A helical minibinder against a bacterial phosphomevalonate dehydratase small subunit-like protein

The starting design is a 63-residue, three-helix minibinder that lays side chains from every helix against its target, a bacterial protein with a phosphomevalonate dehydratase small subunit-like domain.

Target: MTAPQAAETFACHKISGGAASGEVLFSQDDICFYLCDPETGQVIEDGHCLHGVSVSGKILVFPSGKGSSVVQTDGLYQLAMRGNAPKAVVVQHPDTVLVATCIILDVPMVDRVEAAFYEQVKTGDTVQVDASSGVIQLIGRA

Starting design: MDEEIIRKGKMMLSELVDKIEEIMENGDDYQEEIKEAYIELIKYFKENGLDFDEVYEEVMRER

Predicted structure:
């Protein structure tokens, strides 16, 4: 019997307010939401590290967004209309297009997460991102 | 028509970008203001036949 790990918390910087809990999905590659299939949430970009993996309902962690403002906003909108948007976005390098997209579509977004988050949290773990309070809390390990 | 319409469109978009950059830098609480500004900007662009991506690229190039 392993004792529960103490809940670990990581400071972060609010970009788009709100809070969400969900399974973490790390991407090594940048994300363009237009290159996700809105019916499944799956990344369909050829050569992407998440190709065939759904972003639906995930706490999506990635380096940067990419694509034009119309493409990013439309891509996330189409996902949201079908209930397949990520629950929250965690980025290393925010950009104007991604920030506008998340704010307009009410997706919680943070950056500047403590380095320990990237060292200790893995795909499959469950976290709560509280962008409004600037805290990510590790709830459960995979 | 075109010059003044384009200039106002660029000004509206540049002001929106300024607020977004303040959020990225400081975490300022402009979320509702950004939504309202975006709605007004899209309406203006649609009414005047402005292409959002073209104007956005011009604004970002000039910055």
């Amino acid at each position: 019997m392993t004792a529960p790990q103490a809940a670990e918390t990581f400071a972060c910087h609010k970009i788009s307010g709100g809070a969400a809990s969900g399974e973490v999905l790390f991407s090594q590659d940048d994300i363009c939401f237009y290159l996700c299939d809105p019916e499944t949430g799956q990344v369909i970009e050829d050569g992407h590290c998440l190709h065939g993996v759904s972003v639906s309902g995930k706490i999506l962690v990635f380096p940067s967004g990419k694509g034009s403002s119309v493409v990013q906003t439309d891509g996330l909108y189409q996902l949201a209309m079908r209930g397949n948007a990520p629950k929250a976005v965690v980025v290393q390098h925010p950009d104007t297009v991604l920030v506008a997209t998340c704010i307009i579509l009410d997706v919680p977004m943070v950056d500047r997460v403590e380095a320990a988050f990237y060292e200790q949290v893995k795909t499959g773990d469950t976290v709560q991102v509280d962008a409004s309070s600037g805290v990510i809390q590790l709830i459960g390990r995979a | 028509m075109d010059e003044e319409i384009i200039r106002k469109g660029k000004m509206m978009l540049s002001e929106l970008v300024d607020k977004i950059e303040e959020i990225m830098e400081n975490g300022d609480d402009y979320q509702e203001e950004i939504k309202e500004a975006y709605i007004e900007l899209i309406k203006y662009f649609k009414e005047n036949g402005l292409d959002f991506d073209e104007v956005y690229e011009e604004v970002m190039r000039e910055r």

From the binder's first helix, Val17, Ile20 and Met24 gather around target Thr96, and the Gly27 backbone in the following loop hydrogen-bonds to target His13. The second helix covers target Ile103 and Ile104, and the third reaches target Ser69, Val70 and Val97. Nothing here was measured in the lab; structures and outcomes alike are computed predictions.

1. Met24Leu, Gly27Gln and Asp53Leu are computed to be strongly unfavorable. The mutant has no reliable pose. It alters the binder methionine lying across target Pro94, Asp95, Thr96 and Val99, the loop glycine, and an aspartate that hydrogen-bonds to target Ser69 and Val70; any could be responsible.

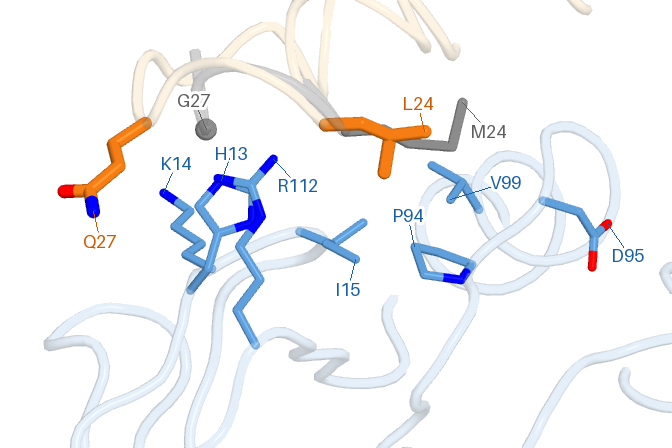
Met24Leu and Gly27Gln near target His13, Pro94, Val99 and Arg112, with old side chains gray, new ones orange and target residues blue. These views use one predicted model apiece and draw its polar contacts as dashes; only those that persist from model to model count as bonds in the text.

2. With Gln31Ile, Lys35Gln and Tyr56Trp, predicted binding is greatly reduced. Binder Ile31 still packs against the target but loses the hydrogen bonds to Ser16 and Gly17, while Gln35 trades a salt bridge to target Asp106 for neutral hydrogen bonds. Trp56 touches more of the target, which apparently does not compensate.

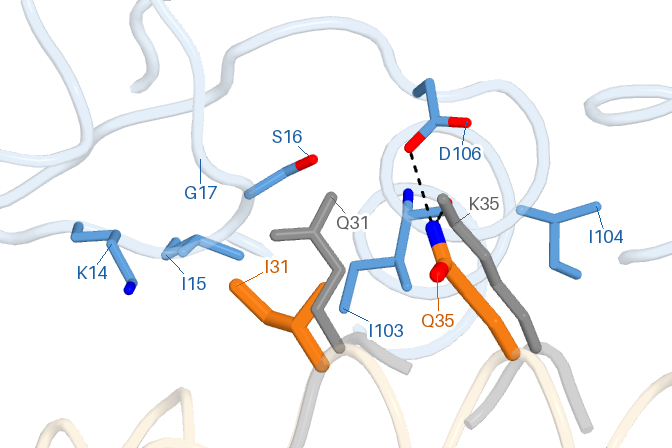
Gln31Ile and Lys35Gln beside target Ser16, Gly17, Ile103 and Asp106.

3. Val17Ile, Glu21Leu and Glu25Asn leave predicted binding essentially unchanged. Binder Leu21 gains packing on target Thr96 and Tyr56 a hydrogen bond to it, while Ile17 only grazes it. Asn25 keeps the bond to target Arg112, which uses the binder's backbone. The starting design remains the working design.

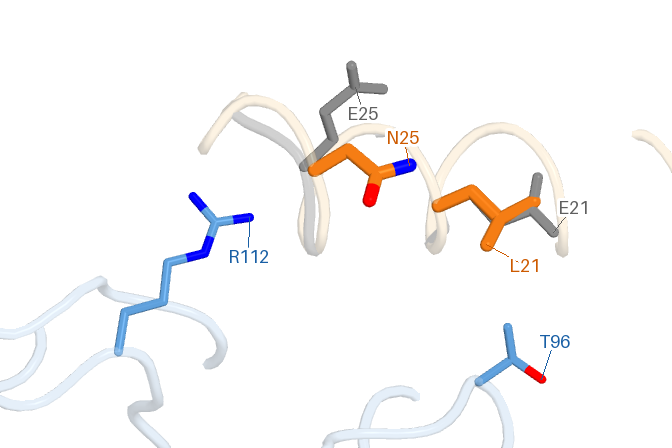
Glu25Asn and Glu21Leu with target Thr96 and Arg112.

4. The Gly27Leu, Lys35Gln mutant is predicted to bind far more weakly. No dependable pose emerges. Losing the lysine's charge opposite target Asp106 may matter, as may placing leucine in the binder's loop.

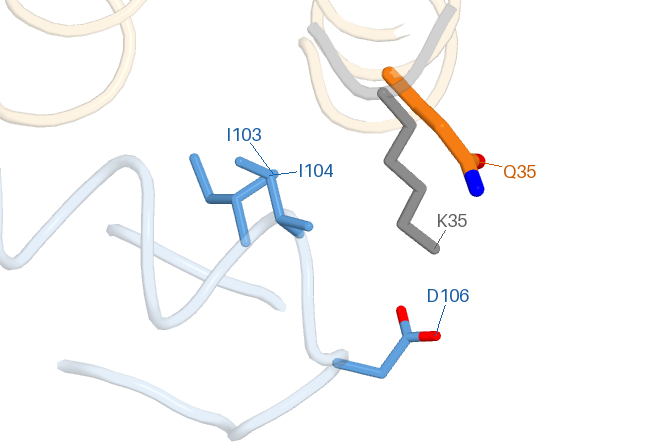
Lys35Gln, laid onto the earlier design's pose, near target Ile103, Ile104 and Asp106.

5. Glu4Arg with Gln31Tyr is inferior by the score. Binder position 4 makes no steady target contact either way. Tyr31 keeps target Ile103 and hydrogen-bonds to Asp106 but abandons Ser16 and Gly17, making it the likelier cause.

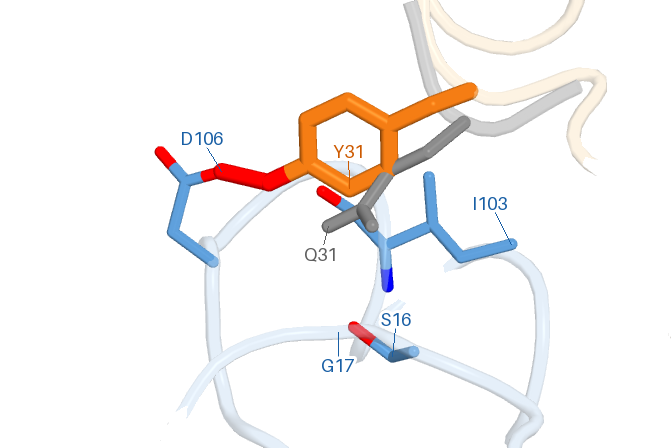
Gln31Tyr among target Ser16, Gly17, Ile103 and Asp106.

6. Glu3Leu, Leu16Tyr and Phe52Tyr are expected to enhance affinity greatly. Binder Tyr52 covers target Val70 as well as Ser69, Tyr16 brushes target Ala100 and Ile104, and Leu3 makes no steady contact. Binder Tyr56 gains packing on Ser69 and a hydrogen bond to Thr96, while Val17 leaves Thr96 and Asp53 loses a bond to Ser69. A better-seated third helix is plausible, though no replacement can be credited alone. This becomes the working design.

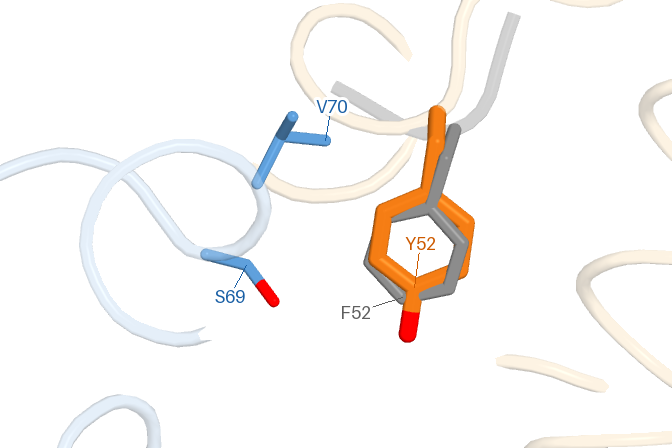
Phe52Tyr against target Ser69 and Val70.

7. Met1Pro, Gly27Asp and Gln31Tyr are computed to be unfavorable. Binder Asp27 and the Asn26 backbone hydrogen-bond to target His13, Tyr31 adds packing and a hydrogen bond at target Ile15, and Pro1 has no steady contact. These gains do not explain the decline.

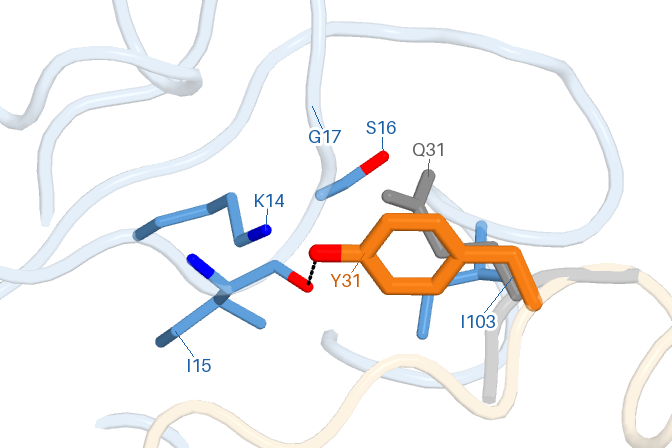
Gln31Tyr beside target Ile15, Ser16 and Ile103.

8. For Ile20Thr with Ile42Met, predicted binding is sharply reduced. Binder Thr20 touches the same target residues as isoleucine did (Thr96, Val99 and Ala100), but a smaller, polar side chain may suit this largely nonpolar patch poorly. Met42 has no steady target contact, though it could disturb the binder's own packing. Binder Asp53 also loses its bond to the target Ser69 backbone.

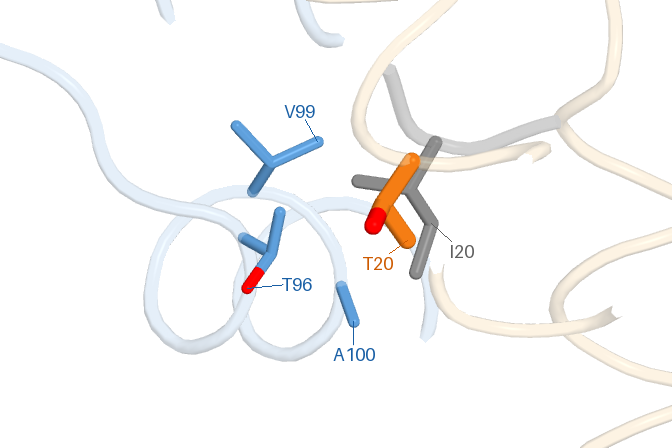
Ile20Thr facing target Thr96, Val99 and Ala100.

9. The Glu21Leu, Gln31Glu mutant is predicted to bind more tightly. Binder Leu21 packs on target Thr96, which glutamate only skimmed. Glu31 keeps the packing on target Ser16 and Ile103 and restores a hydrogen bond to the Gly17 backbone, a good partner for a carboxylate. Either or both may help, and both enter the working design.

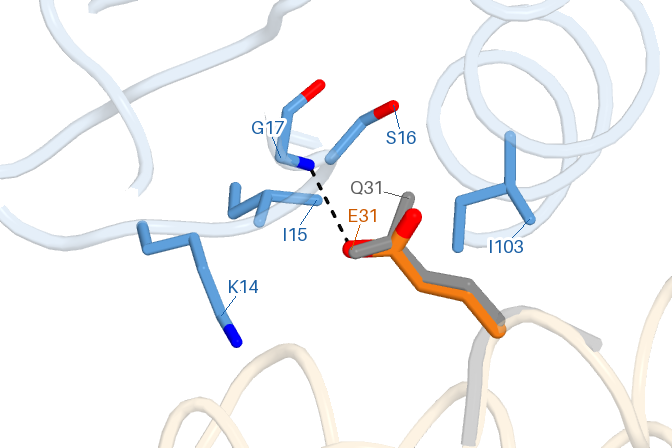
Gln31Glu with target Ser16, Gly17 and Ile103.

10. Glu31Tyr, Ile34Val and Lys35His are far inferior by the score. Binder Tyr31 makes extensive contact along target Ile15 to Gly17, and the smaller Val34 still reaches target Ile103. His35, however, shifts from Ile103 to target Ile104 and gives up the Asp106 salt bridge. A new bridge between binder Asp29 and target Lys14 apparently cannot offset these changes.

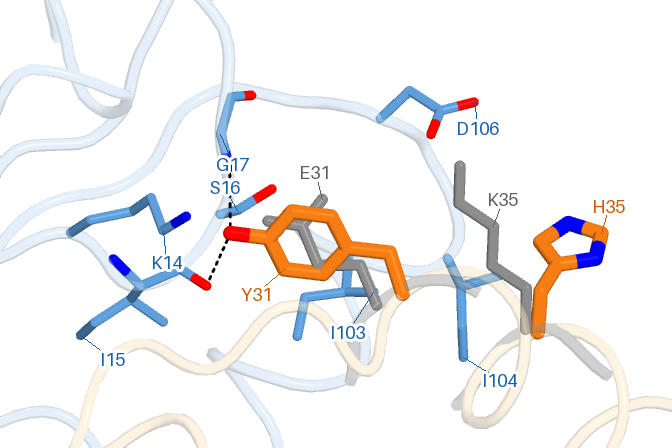
Glu31Tyr and Lys35His near target Ser16, Ile103, Ile104 and Asp106.

11. Tyr16Phe, Glu25Asn and Glu31Tyr are expected to reduce affinity substantially. Binder Phe16 settles on target Ala100, but Asn25 loses the bond to target Arg112, and Tyr31 leaves Ser16 and Gly17, scarcely reaching Ile103. Binder Lys35 also slips off Ile103 and Asp53 loses its Ser69 bond, suggesting a general loosening.

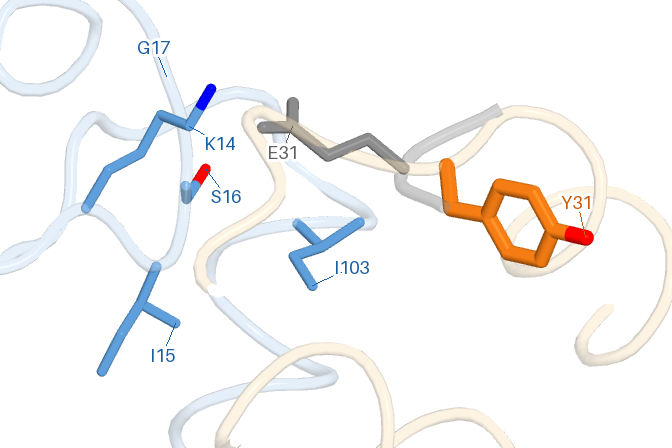
Glu31Tyr shown with target Ser16, Gly17 and Ile103.

12. With Gly27Asp and Glu31Tyr, predicted binding is reduced. Binder Tyr31 spreads over target Ile15 to Gly17, while Asp27 only brushes His13 and Lys14. Binder Glu25 loses target Arg112, and Lys35 moves from Ile103 to Ile104. The bulky ring may gain its contacts at its neighbors' expense.

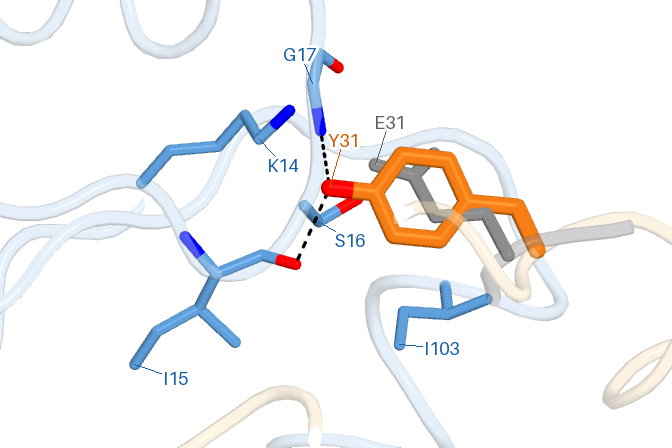
Glu31Tyr alongside target Ile15, Ser16, Gly17 and Ile103.

13. Ile20Leu, Glu25Thr and Gly27Asp are computed to be about neutral. Binder Leu20 keeps hydrophobic packing on target Thr96 and Val99 and adds Ala100, while Thr25 retains the backbone bond to Arg112. Asp27 hydrogen-bonds to target His13, and binder Glu31 gains a salt bridge to Lys14. The replacements seem tolerated but are not kept.

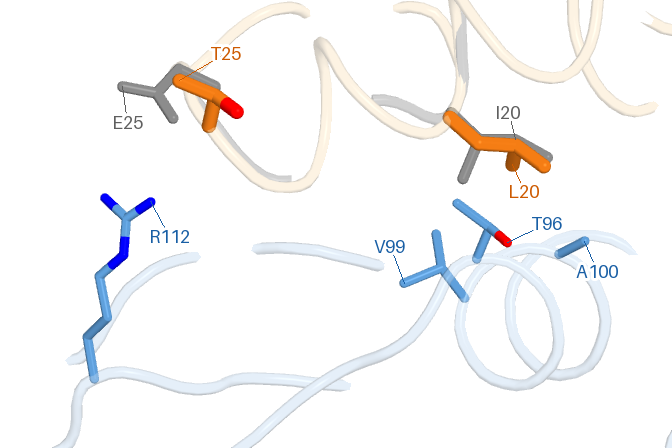
Ile20Leu and Glu25Thr with target Thr96, Val99, Ala100 and Arg112.

14. Met24Phe, Glu25Gln and Lys35Thr are predicted to bind much more weakly. The mutant cannot be placed reliably. A rigid ring may not fit where the binder's flexible methionine lay, and threonine cannot form the salt bridge to target Asp106.

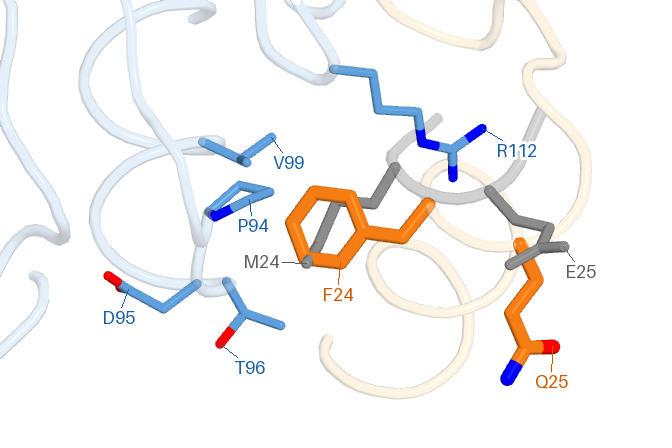
Met24Phe and Glu25Gln near target Pro94, Asp95, Thr96, Val99 and Arg112.

15. Met24Ala with Glu31Leu is computed to be highly unfavorable. No trustworthy pose results. Alanine is probably too short to span target Pro94 to Val99, and leucine's side chain cannot hydrogen-bond to target Gly17.

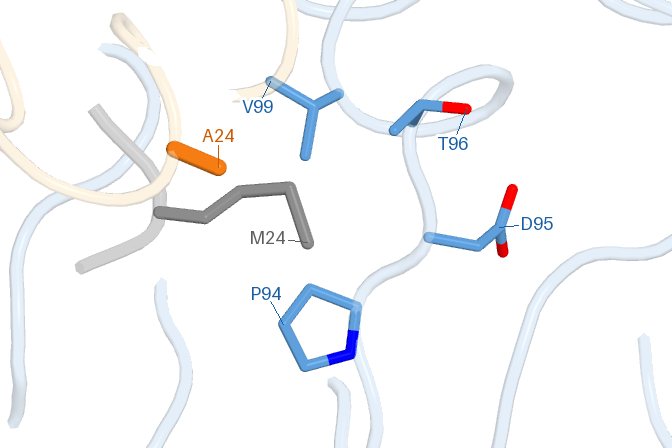
Met24Ala opposite target Pro94, Asp95, Thr96 and Val99.

16. With Met11Arg and Gly27Asp, predicted binding is about the same. Binder position 11 has no steady target contact before or after. Asp27 bonds to target His13 and binder Glu31 pairs with Lys14, while Glu25 loses Arg112. Aspartate again appears harmless, pointing to Tyr31 as the likely liability in mutants 7 and 12. The working design stands.

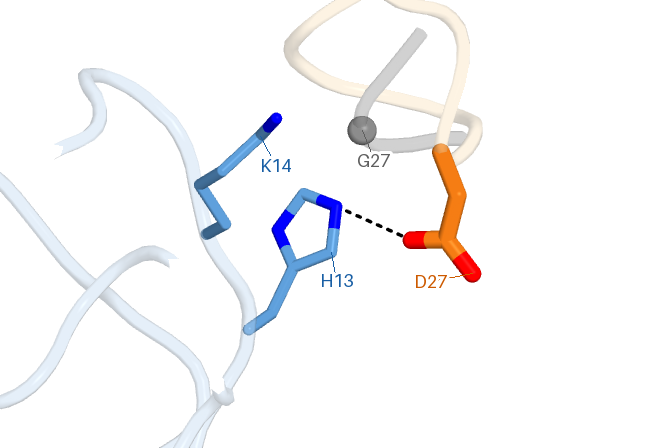
Gly27Asp beside target His13 and Lys14.

The best design overall is mutant 9, carrying Glu3Leu, Leu16Tyr, Glu21Leu, Gln31Glu and Phe52Tyr. It is predicted to bind far more tightly than the starting design, with a confidently modelled interface.

Final design: MDLEIIRKGKMMLSEYVDKILEIMENGDDYEEEIKEAYIELIKYFKENGLDYDEVYEEVMRER

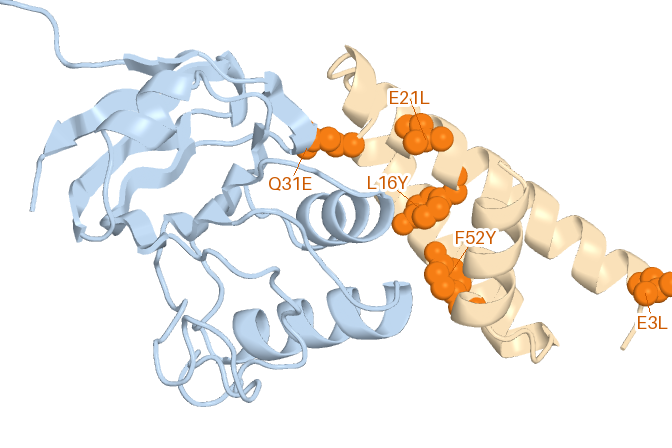
The final complex, with the target pale blue, the binder pale orange and side chains that differ from the start as orange spheres.

The predictions favor hydrophobic cover for target Thr96 and Val99: isoleucine or leucine at binder position 20 and methionine at 24, with Leu21 alongside on Thr96. Binder Ile23, Ile34 and Tyr38 cover target Ile103 and Ile104, while Lys35 supplies a positive charge for target Asp106. Binder position 31 does best with glutamate or glutamine against target Ser16 and Gly17. On the binder's third helix, Tyr52, Asp53 and Tyr56 combine aromatic packing and hydrogen bonds around target Ser69 and Val70. Binder position 25, which bonds through its backbone, is more permissive, and 27 accepts glycine or aspartate.

The predictions argue against replacing binder Met24 or Lys35, putting threonine at 20, or putting an aromatic or aliphatic side chain at 31. Every such mutant fares worse, sometimes despite added contacts, although each also carries other replacements, so individual blame remains an inference.